Editing a minibinder against YmcA

The target is the cell fate regulator YmcA from Alicyclobacillus: MDRNELWAEAEELADLLLKCPEIEAYLEAEASLREDAAAQAKMARLRELQEEIGTFQARQVPEAYYAHLIQEAESLLDELEKIPIVQAFLEAQQAVNDLLQEVTDRLAAAVRQRMHPHPPVQGTHTDHPPPSI

The starting minibinder is: EEEEESEEEEEEEKYDFFIVFLILVAVAIIIYLKTGSFSTFIFIFFNVILNVAELYAKATGEGTDDVKEFKEAWQKGGWRGAIRLALRSIRRR

The two are predicted to dock like this:
């Protein structure tokens, strides 16, 4: 596959993806989450906890010594899940995950067709129909 | 002899998945350049790794259970699911 073909196909796909409602919703939700100070403070604390926990684990400290940090991290995750803007972000992530899975599968089929122009096999009935985009 | 032909087909599938990976990474880079959002790039890049890893595992039969488990956690919760999986892994250690 020529390098120019690879980049041109990637650019066309990126442009198509940027027009998808799923991608637009994700970008809007990500921007809204980034501007939510309360959610950002909880996520910043969560990052600190994960770093501290990782340090204790790397030094093989008994878990009882930092169990309260693990409990705080789990509590923060539960709190974040209840925030409506975080819920919207997670829903948007799920939609993009599904979209990218379908894109990956279709791209793999197209690449196989280009690299192996003879139709080889008929065993392709393993997937549900893709959702409309 | 026939085994060699089967192995050549498997090698061609691995090459196809590598090409798919390269194209999707280029897509992620282009989206980053057009949106300016690094967090979006990281999100898409993780998706690309997991989706291509699943295709590779399915084609070769190697590591399918581990890849499938992580991908399911990622798809159910995205960053939230990945964090919960990491926390559970930490507690088991």
């Amino acid at each position: 596959m020529d390098r120019n073909e690879l980049w041109a196909e990637a650019e066309e796909l990126a442009d198509l993806l940027l027009k998808c409602p799923e991608i637009e919703a994700y970008l809007e939700a990500e921007a809204s989450l980034r501007e939510d100070a309360a959610a950002q403070a909880k996520m910043a604390r969560l990052r600190e906890l994960q770093e501290e926990i990782g340090t204790f684990q790397a030094r093989q400290v008994p878990e009882a010594y930092y169990a309260h940090l693990i409990q705080e991290a789990e509590s923060l995750l539960d709190e974040l899940e209840k925030i409506p803007i975080v819920q919207a972000f997670l829903e948007a992530q799920q939609a993009v995950n599904d979209l990218l899975q379908e894109v990956t599968d279709r791209l793999a089929a197209a690449v196989r067709q280009r690299m192996h122009p003879h139709p080889p096999v008929q065993g392709t009935h393993t997937d549900h129909p893709p959702p409309s985009i | 002899e026939e085994e060699e032909e089967s192995e050549e087909e498997e090698e061609e599938e691995k090459y196809d998945f590598f090409i798919v990976f390269l194209i999707l990474v280029a897509v992620a880079i282009i989206i980053y350049l057009k949106t300016g959002s690094f967090s979006t790039f990281i999100f898409i890049f993780f998706n690309v790794i997991l989706n291509v890893a699943e295709l590779y595992a399915k084609a070769t039969g190697e590591g399918t259970d581990d890849v499938k488990e992580f991908k399911e956690a990622w798809q159910k919760g995205g960053w939230r699911g990945a964090i919960r999986l990491a926390l559970r892994s930490i507690r088991r250690r």

All structures and outcomes here are computed predictions, and none comes from a laboratory measurement.

Round 1. Q: Would you expect I30E, F43A, K71R and Q75A to loosen the binder's hold? A: Yes, the predicted hold loosens, so the starting design remains the parent. In helix 1, E30 puts a negative charge beside target E11. In helix 2, F43 lies against target Y26, Q93, V96 and N97, whereas alanine reaches only Y26. R71 also loses the hydrogen bond to target Q101. Any of these could contribute.

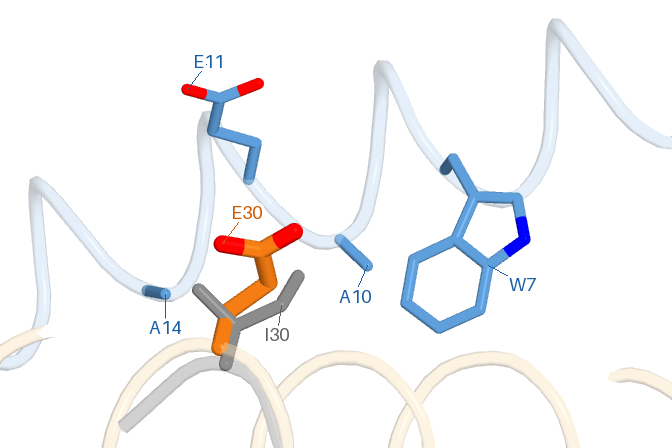
I30E beside target W7, A10, E11 and A14, with the old side chain gray, the new one orange and target residues blue. Throughout, dashed lines are the polar contacts of just the one model drawn; the description keeps to bonds found in a majority of the models.

Round 2. Q: How does R80M compare with the parent? A: It is predicted to do better and is carried forward. This helix 4 position gives up a salt bridge to target E81, but methionine still touches that residue and adds target L77, L80 and L90. A flexible, nonpolar side chain probably suits this leucine patch better than a charged one.

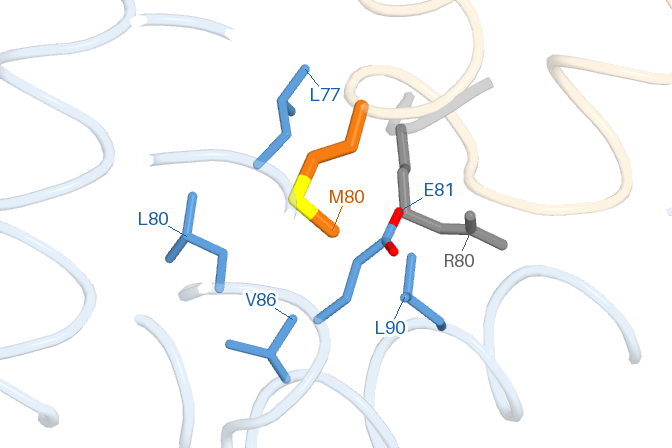
R80M among target L77, L80, E81 and L90.

Round 3. Q: Are E5Q, E13W, Q75F and R84I tolerated without loss of affinity? A: No, predicted affinity falls, and the parent stays. R84 rests on target L77 and forms salt bridges with target D78 and E81, none of which isoleucine maintains. F75 loses contact with target N97, while binder positions 5 and 13 only graze the target. The losses at 75 and 84 are the likelier causes, though neither is isolated.

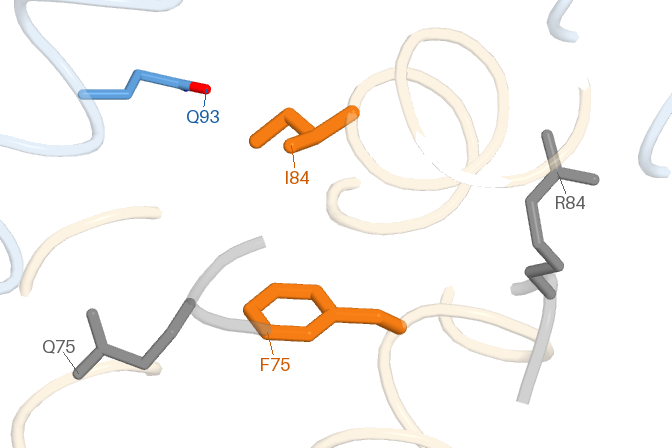
R84I and Q75F with target Q93, the old binder overlaid on the new pose.

Round 4. Q: Do E9N, I23E and I30K weaken or strengthen binding? A: Neither; modelled binding is about steady, and the parent is kept. E23 sits near the like charge of target E9 but hydrogen bonds to the backbone of target A10. K30 trades packing against target W7 and A10 for a salt bridge to target E11. Gains and losses may cancel, and binder N9 makes no lasting contact.

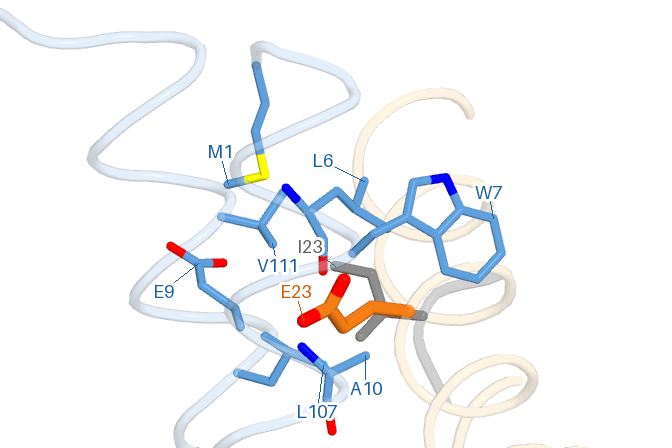
I23E near target L6, E9, A10 and L107.

Round 5. Q: Should E12I, I29V, N47Q and I90L loosen the hold? A: Yes, the computed hold is looser, so the edits are dropped. I12 cannot keep the salt bridge to target R112, and L90 loses target Y66. Q47 still touches target N97 but no longer hydrogen bonds to it, perhaps because the longer side chain misplaces its amide.

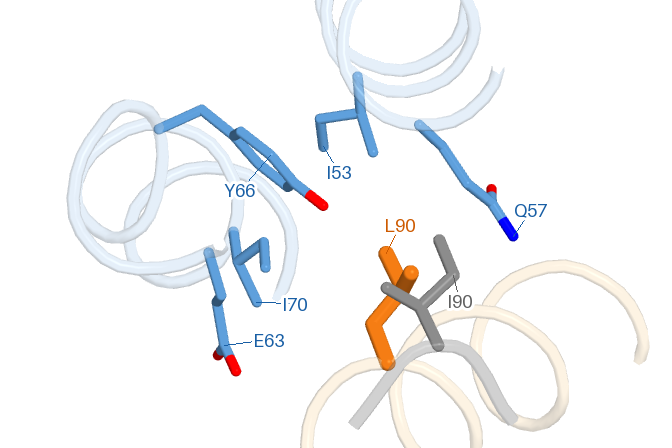
I90L beside target Q57, Y66 and I70.

Round 6. Q: How do D16G, A26S and R91Y fare against the parent? A: They are predicted roughly to match it and are not adopted. Glycine removes a salt bridge to target R112 and a hydrogen bond to target H116. Y91 exchanges a salt bridge with target E74 for contact with target I70, and S26 stays against target W7. The lost polar links may be worth little, as is common where water competes for them.

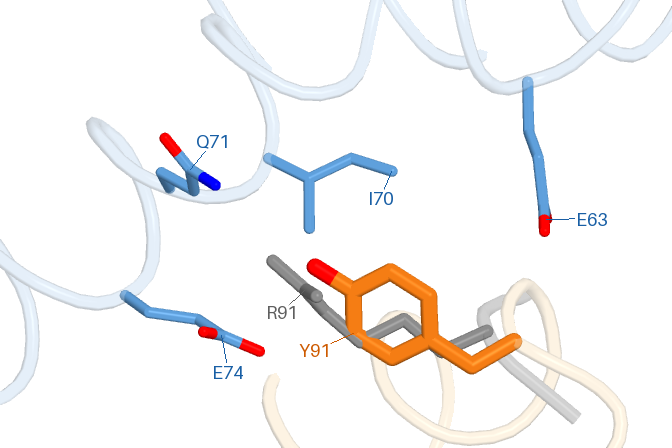
R91Y near target I70, Q71 and E74.

Round 7. Q: Can the binder take E2I, I31A and E54D without losing affinity? A: No, affinity is predicted to drop, and the parent stands. I31 covers target A14, L17 and L18, but alanine reaches only L18. Binder T40 and I44 also lose their packing against target Y26 and L100, respectively. Since binder positions 2 and 54 hardly meet the target, lost hydrophobic bulk at 31 is the likeliest explanation.

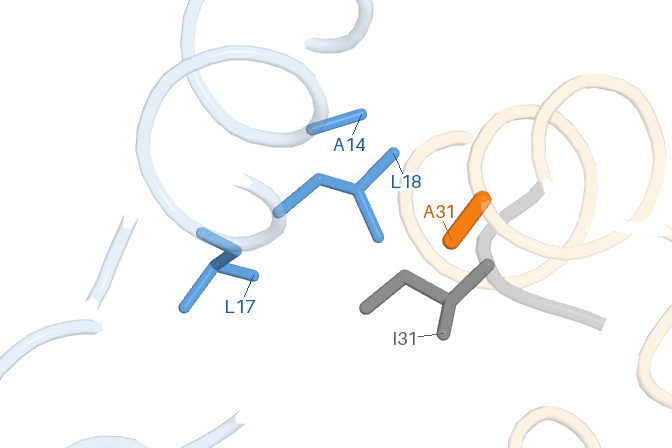
I31A facing target A14, L17 and L18.

Round 8. Q: Do E12L, I23K, K34F and I90F weaken or strengthen binding? A: They weaken predicted binding and are discarded. L12 and F34 lose salt bridges to target R112 and D15, respectively. K23 pairs with target E9 but also approaches the positive target R114, so either charge at binder position 23 meets a like one. F90 shifts from target I70 toward target E63. The effects cannot be separated.

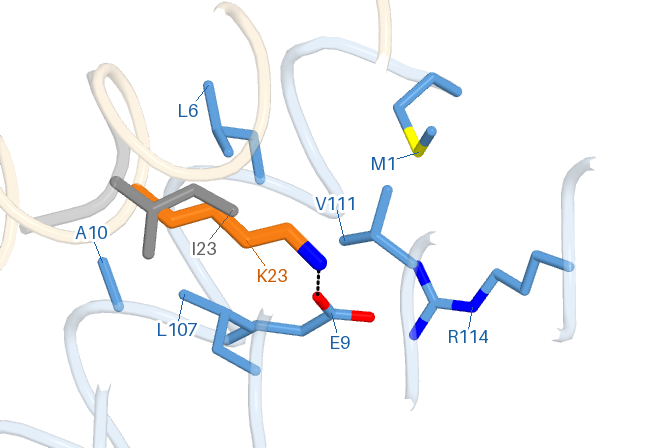
I23K with target L6, E9, L107 and R114.

Round 9. Q: Would you expect F43S, I44V and L55H to loosen the grip? A: Yes, the modelled grip slackens, leaving the parent in place. S43 hydrogen bonds to target Q93 and H55 to target D105, while V44 keeps target L100. Yet serine, like alanine earlier, loses the packing against target V96 and N97. This suggests that new hydrogen bonds do not repay the loss of the aromatic ring.

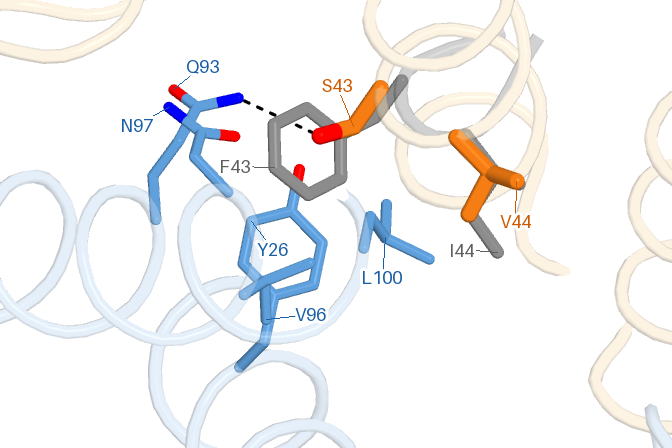
F43S and I44V against target Y26, Q93, V96, N97 and L100.

Round 10. Q: How does a design with E13P, D16E, I23V and R84L compare with the parent? A: It is predicted to underperform and is set aside. E16 keeps the salt bridge to target R112 but loses the hydrogen bond to target H116. V23 no longer reaches target M1 or A10, and L84 cannot pair with target D78 or E81. Proline may also strain helix 1, since it lacks a backbone hydrogen bond donor.

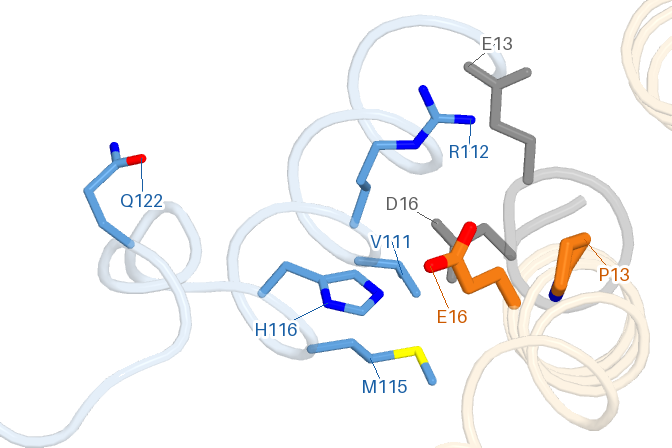
D16E and E13P near target V111, R112, M115 and H116.

Round 11. Q: Are E2R, E9R and I29L tolerated? A: Yes, expected affinity is essentially unchanged, and the parent is retained. The original side chains at most brush target R112 or W7, and their replacements make no stable contact. That probably explains why even reversing charges matters so little here.

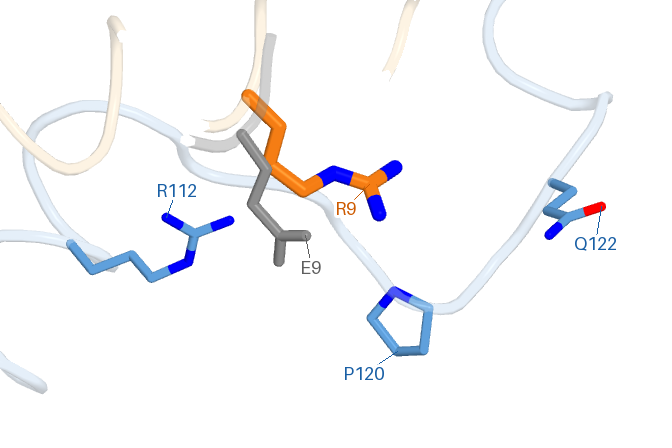
E9R with target R112, P120 and Q122.

Round 12. Q: Do Y15R, V27A, Q75R and I83F weaken or strengthen binding? A: They strengthen predicted binding, and all enter the new parent. R75, in helix 3, gains a salt bridge to target D98 and a backbone hydrogen bond with target N97. F83 keeps target L46 and Q50 while exchanging target L77 for A73. A27 preserves valine's contacts, and R15 only skims target M115. The charge pair and the larger ring are both plausible contributors.

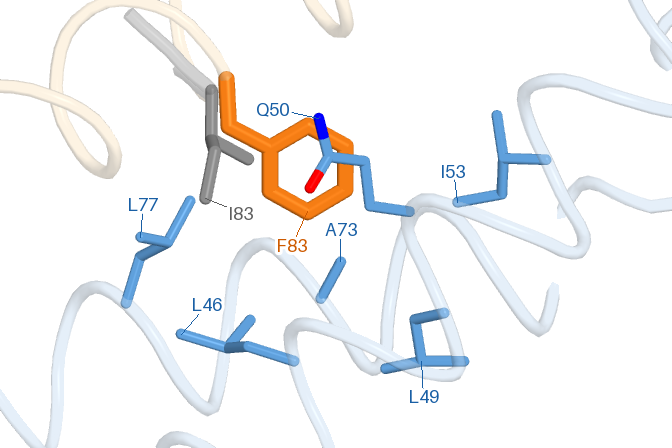
I83F among target L46, Q50, A73 and L77.

Round 13. Q: Would A86K loosen the hold? A: No, the predicted hold is about the same, and the edit is not kept. Alanine has no regular partner, whereas lysine hydrogen bonds to target Q57. The cost of ordering a long, flexible side chain may offset that bond.

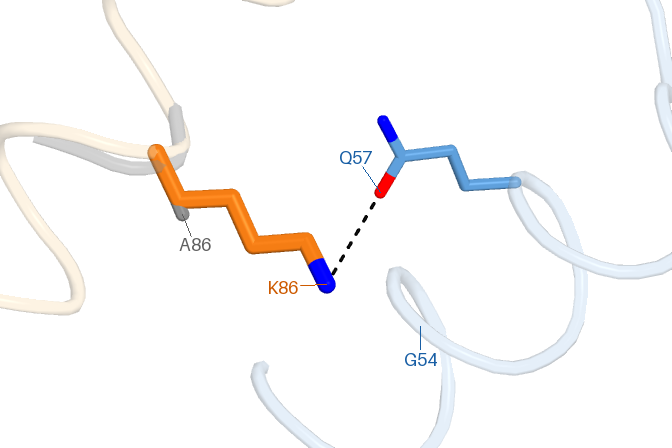
A86K near target G54 and Q57.

Round 14. Q: How do I44M, R84E, L87S and R91H measure up to the parent? A: They are predicted to come out about level, so the parent stays. M44 keeps target L100, but the edited helix 4 positions all lose their contacts, including salt bridges to target E74, D78 and E81. The contacts do not explain this tolerance, which cautions against blaming position 84 alone for rounds 3 and 10.

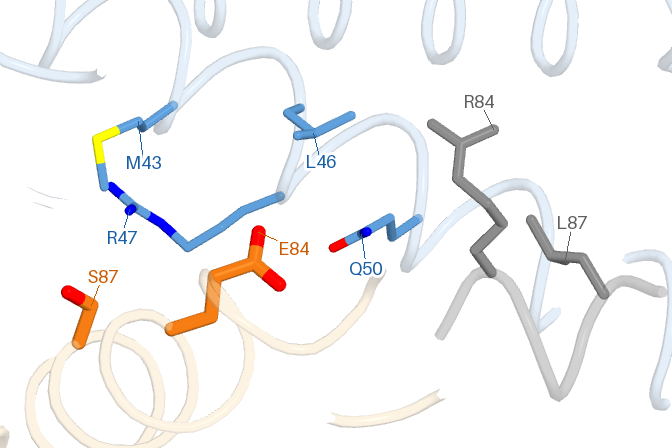
L87S and R84E with target M43, L46, R47 and Q50, the old binder overlaid on the new pose.

Round 15. Q: Does affinity survive E12K, I23E and L87Q? A: Yes, computed affinity hardly moves, and the parent is unchanged. K12 touches target H116, and E23 still packs against target A10 and L107 despite the nearby target E9. Q87 swaps nonpolar contact with target I53, I70 and A73 for a hydrogen bond to target Q57. New packing by binder M80 and F83 may help compensate.

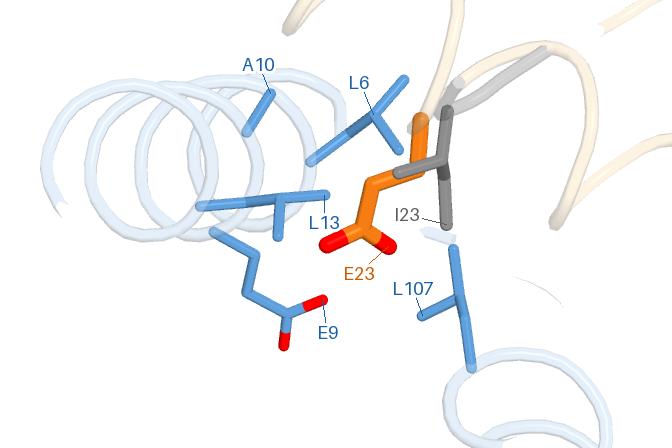
I23E beside target L6, E9, A10 and L107.

Round 16. Q: Do W74F, A82L and R93Q weaken or strengthen binding? A: Modelled binding strengthens, and this design becomes the parent. At the binder's tail, Q93 hydrogen bonds to target Q57, where arginine had no stable partner. F74 only grazes target N97, as tryptophan did, and L82 stays off the target. The new bond may help, but bonds to Q57 came with no gain in rounds 13 and 15, so changes within the binder could also matter.

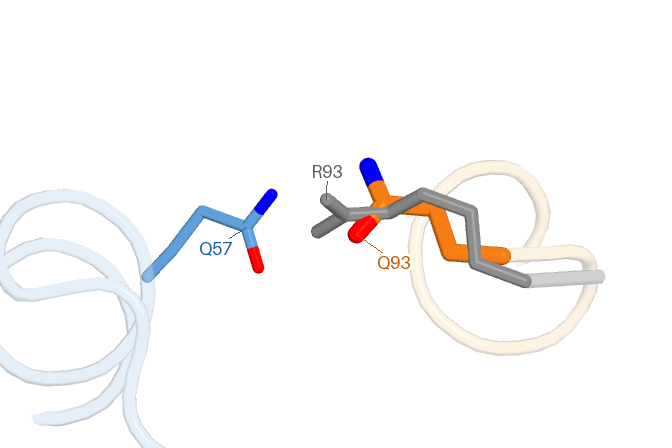
R93Q beside target Q57.

Round 17. Q: Would you expect D16W, F74L and L87V to loosen the hold? A: Yes, it is predicted to loosen, and the edits are left behind. W16 spreads over target A108, V111, R112 and M115, but binder V20 loses target L107. V87 loses target I53 and A73, and L74 remains marginal. Earlier rounds tolerated glycine at 16 and polar residues at 87, so crowding by tryptophan or an internal effect at 74 is possible.

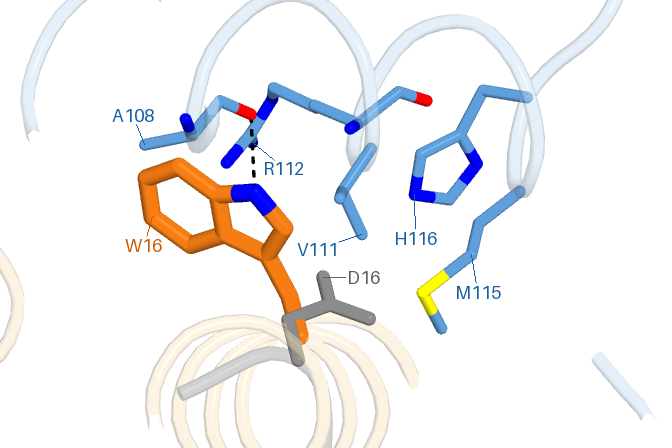
D16W against target A108, V111, R112, M115 and H116.

Round 18. Q: How does A26G compare with the parent? A: It is predicted to perform about equally and is not taken up. Without the methyl group, contact with target W7 becomes faint, and binder L22 loses target L6. These contacts appear to contribute little.

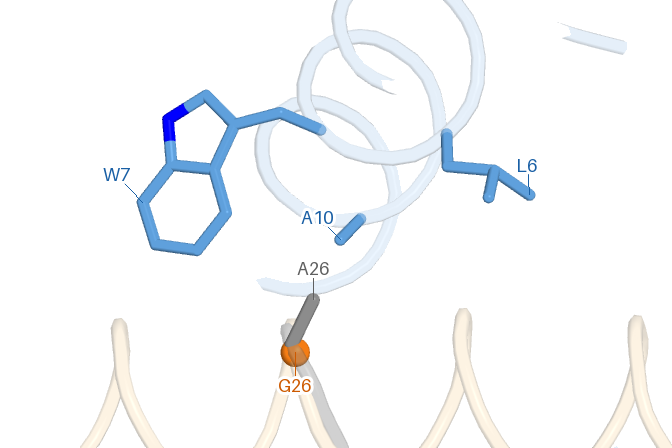
A26G near target L6, W7 and A10.

The best design overall comes from round 16 and is predicted to be far better than the start, with a confidently modelled interface. It carries Y15R, V27A, W74F, Q75R, R80M, A82L, I83F and R93Q.

Its sequence is: EEEEESEEEEEEEKRDFFIVFLILVAAAIIIYLKTGSFSTFIFIFFNVILNVAELYAKATGEGTDDVKEFKEAFRKGGWMGLFRLALRSIRRQ

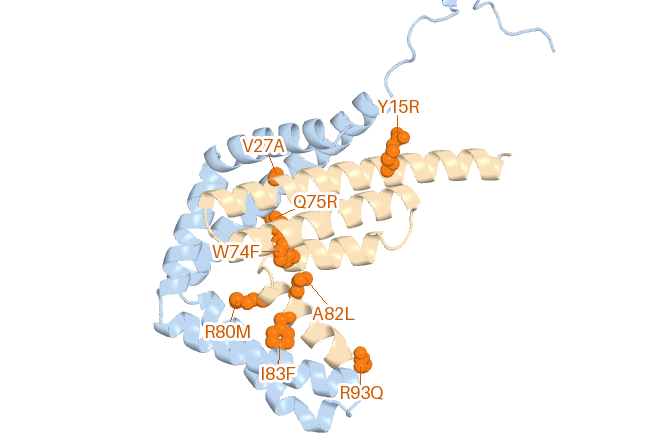
The final complex, with the target pale blue, the binder pale orange and side chains that differ from the start as orange spheres.

What does this target want from a binder? The predictions favor nonpolar coverage of its helices. The clearest case is methionine at binder position 80, against target L77 and L80, because that edit helps on its own. Grouped edits suggest keeping a bulky aliphatic residue at 31, against target A14, L17 and L18, and an aromatic ring at 43, against target Y26 and V96. Phenylalanine at 83, beside target L46 and Q50, also belongs to a favored combination.

Around that packing, the favored design has matched polar partners: binder K34 with target D15, binder N47 with target N97, binder R75 with target D98, and binder Q93 with target Q57. None of these is tested alone.

The predictions argue against shrinking binder residues 31 or 43 and, less firmly, against an acid at 30, proline at 13 or tryptophan at 16. They leave more freedom at binder positions 2, 9, 26, 86 and 91, and an added hydrogen bond does not by itself ensure better predicted binding.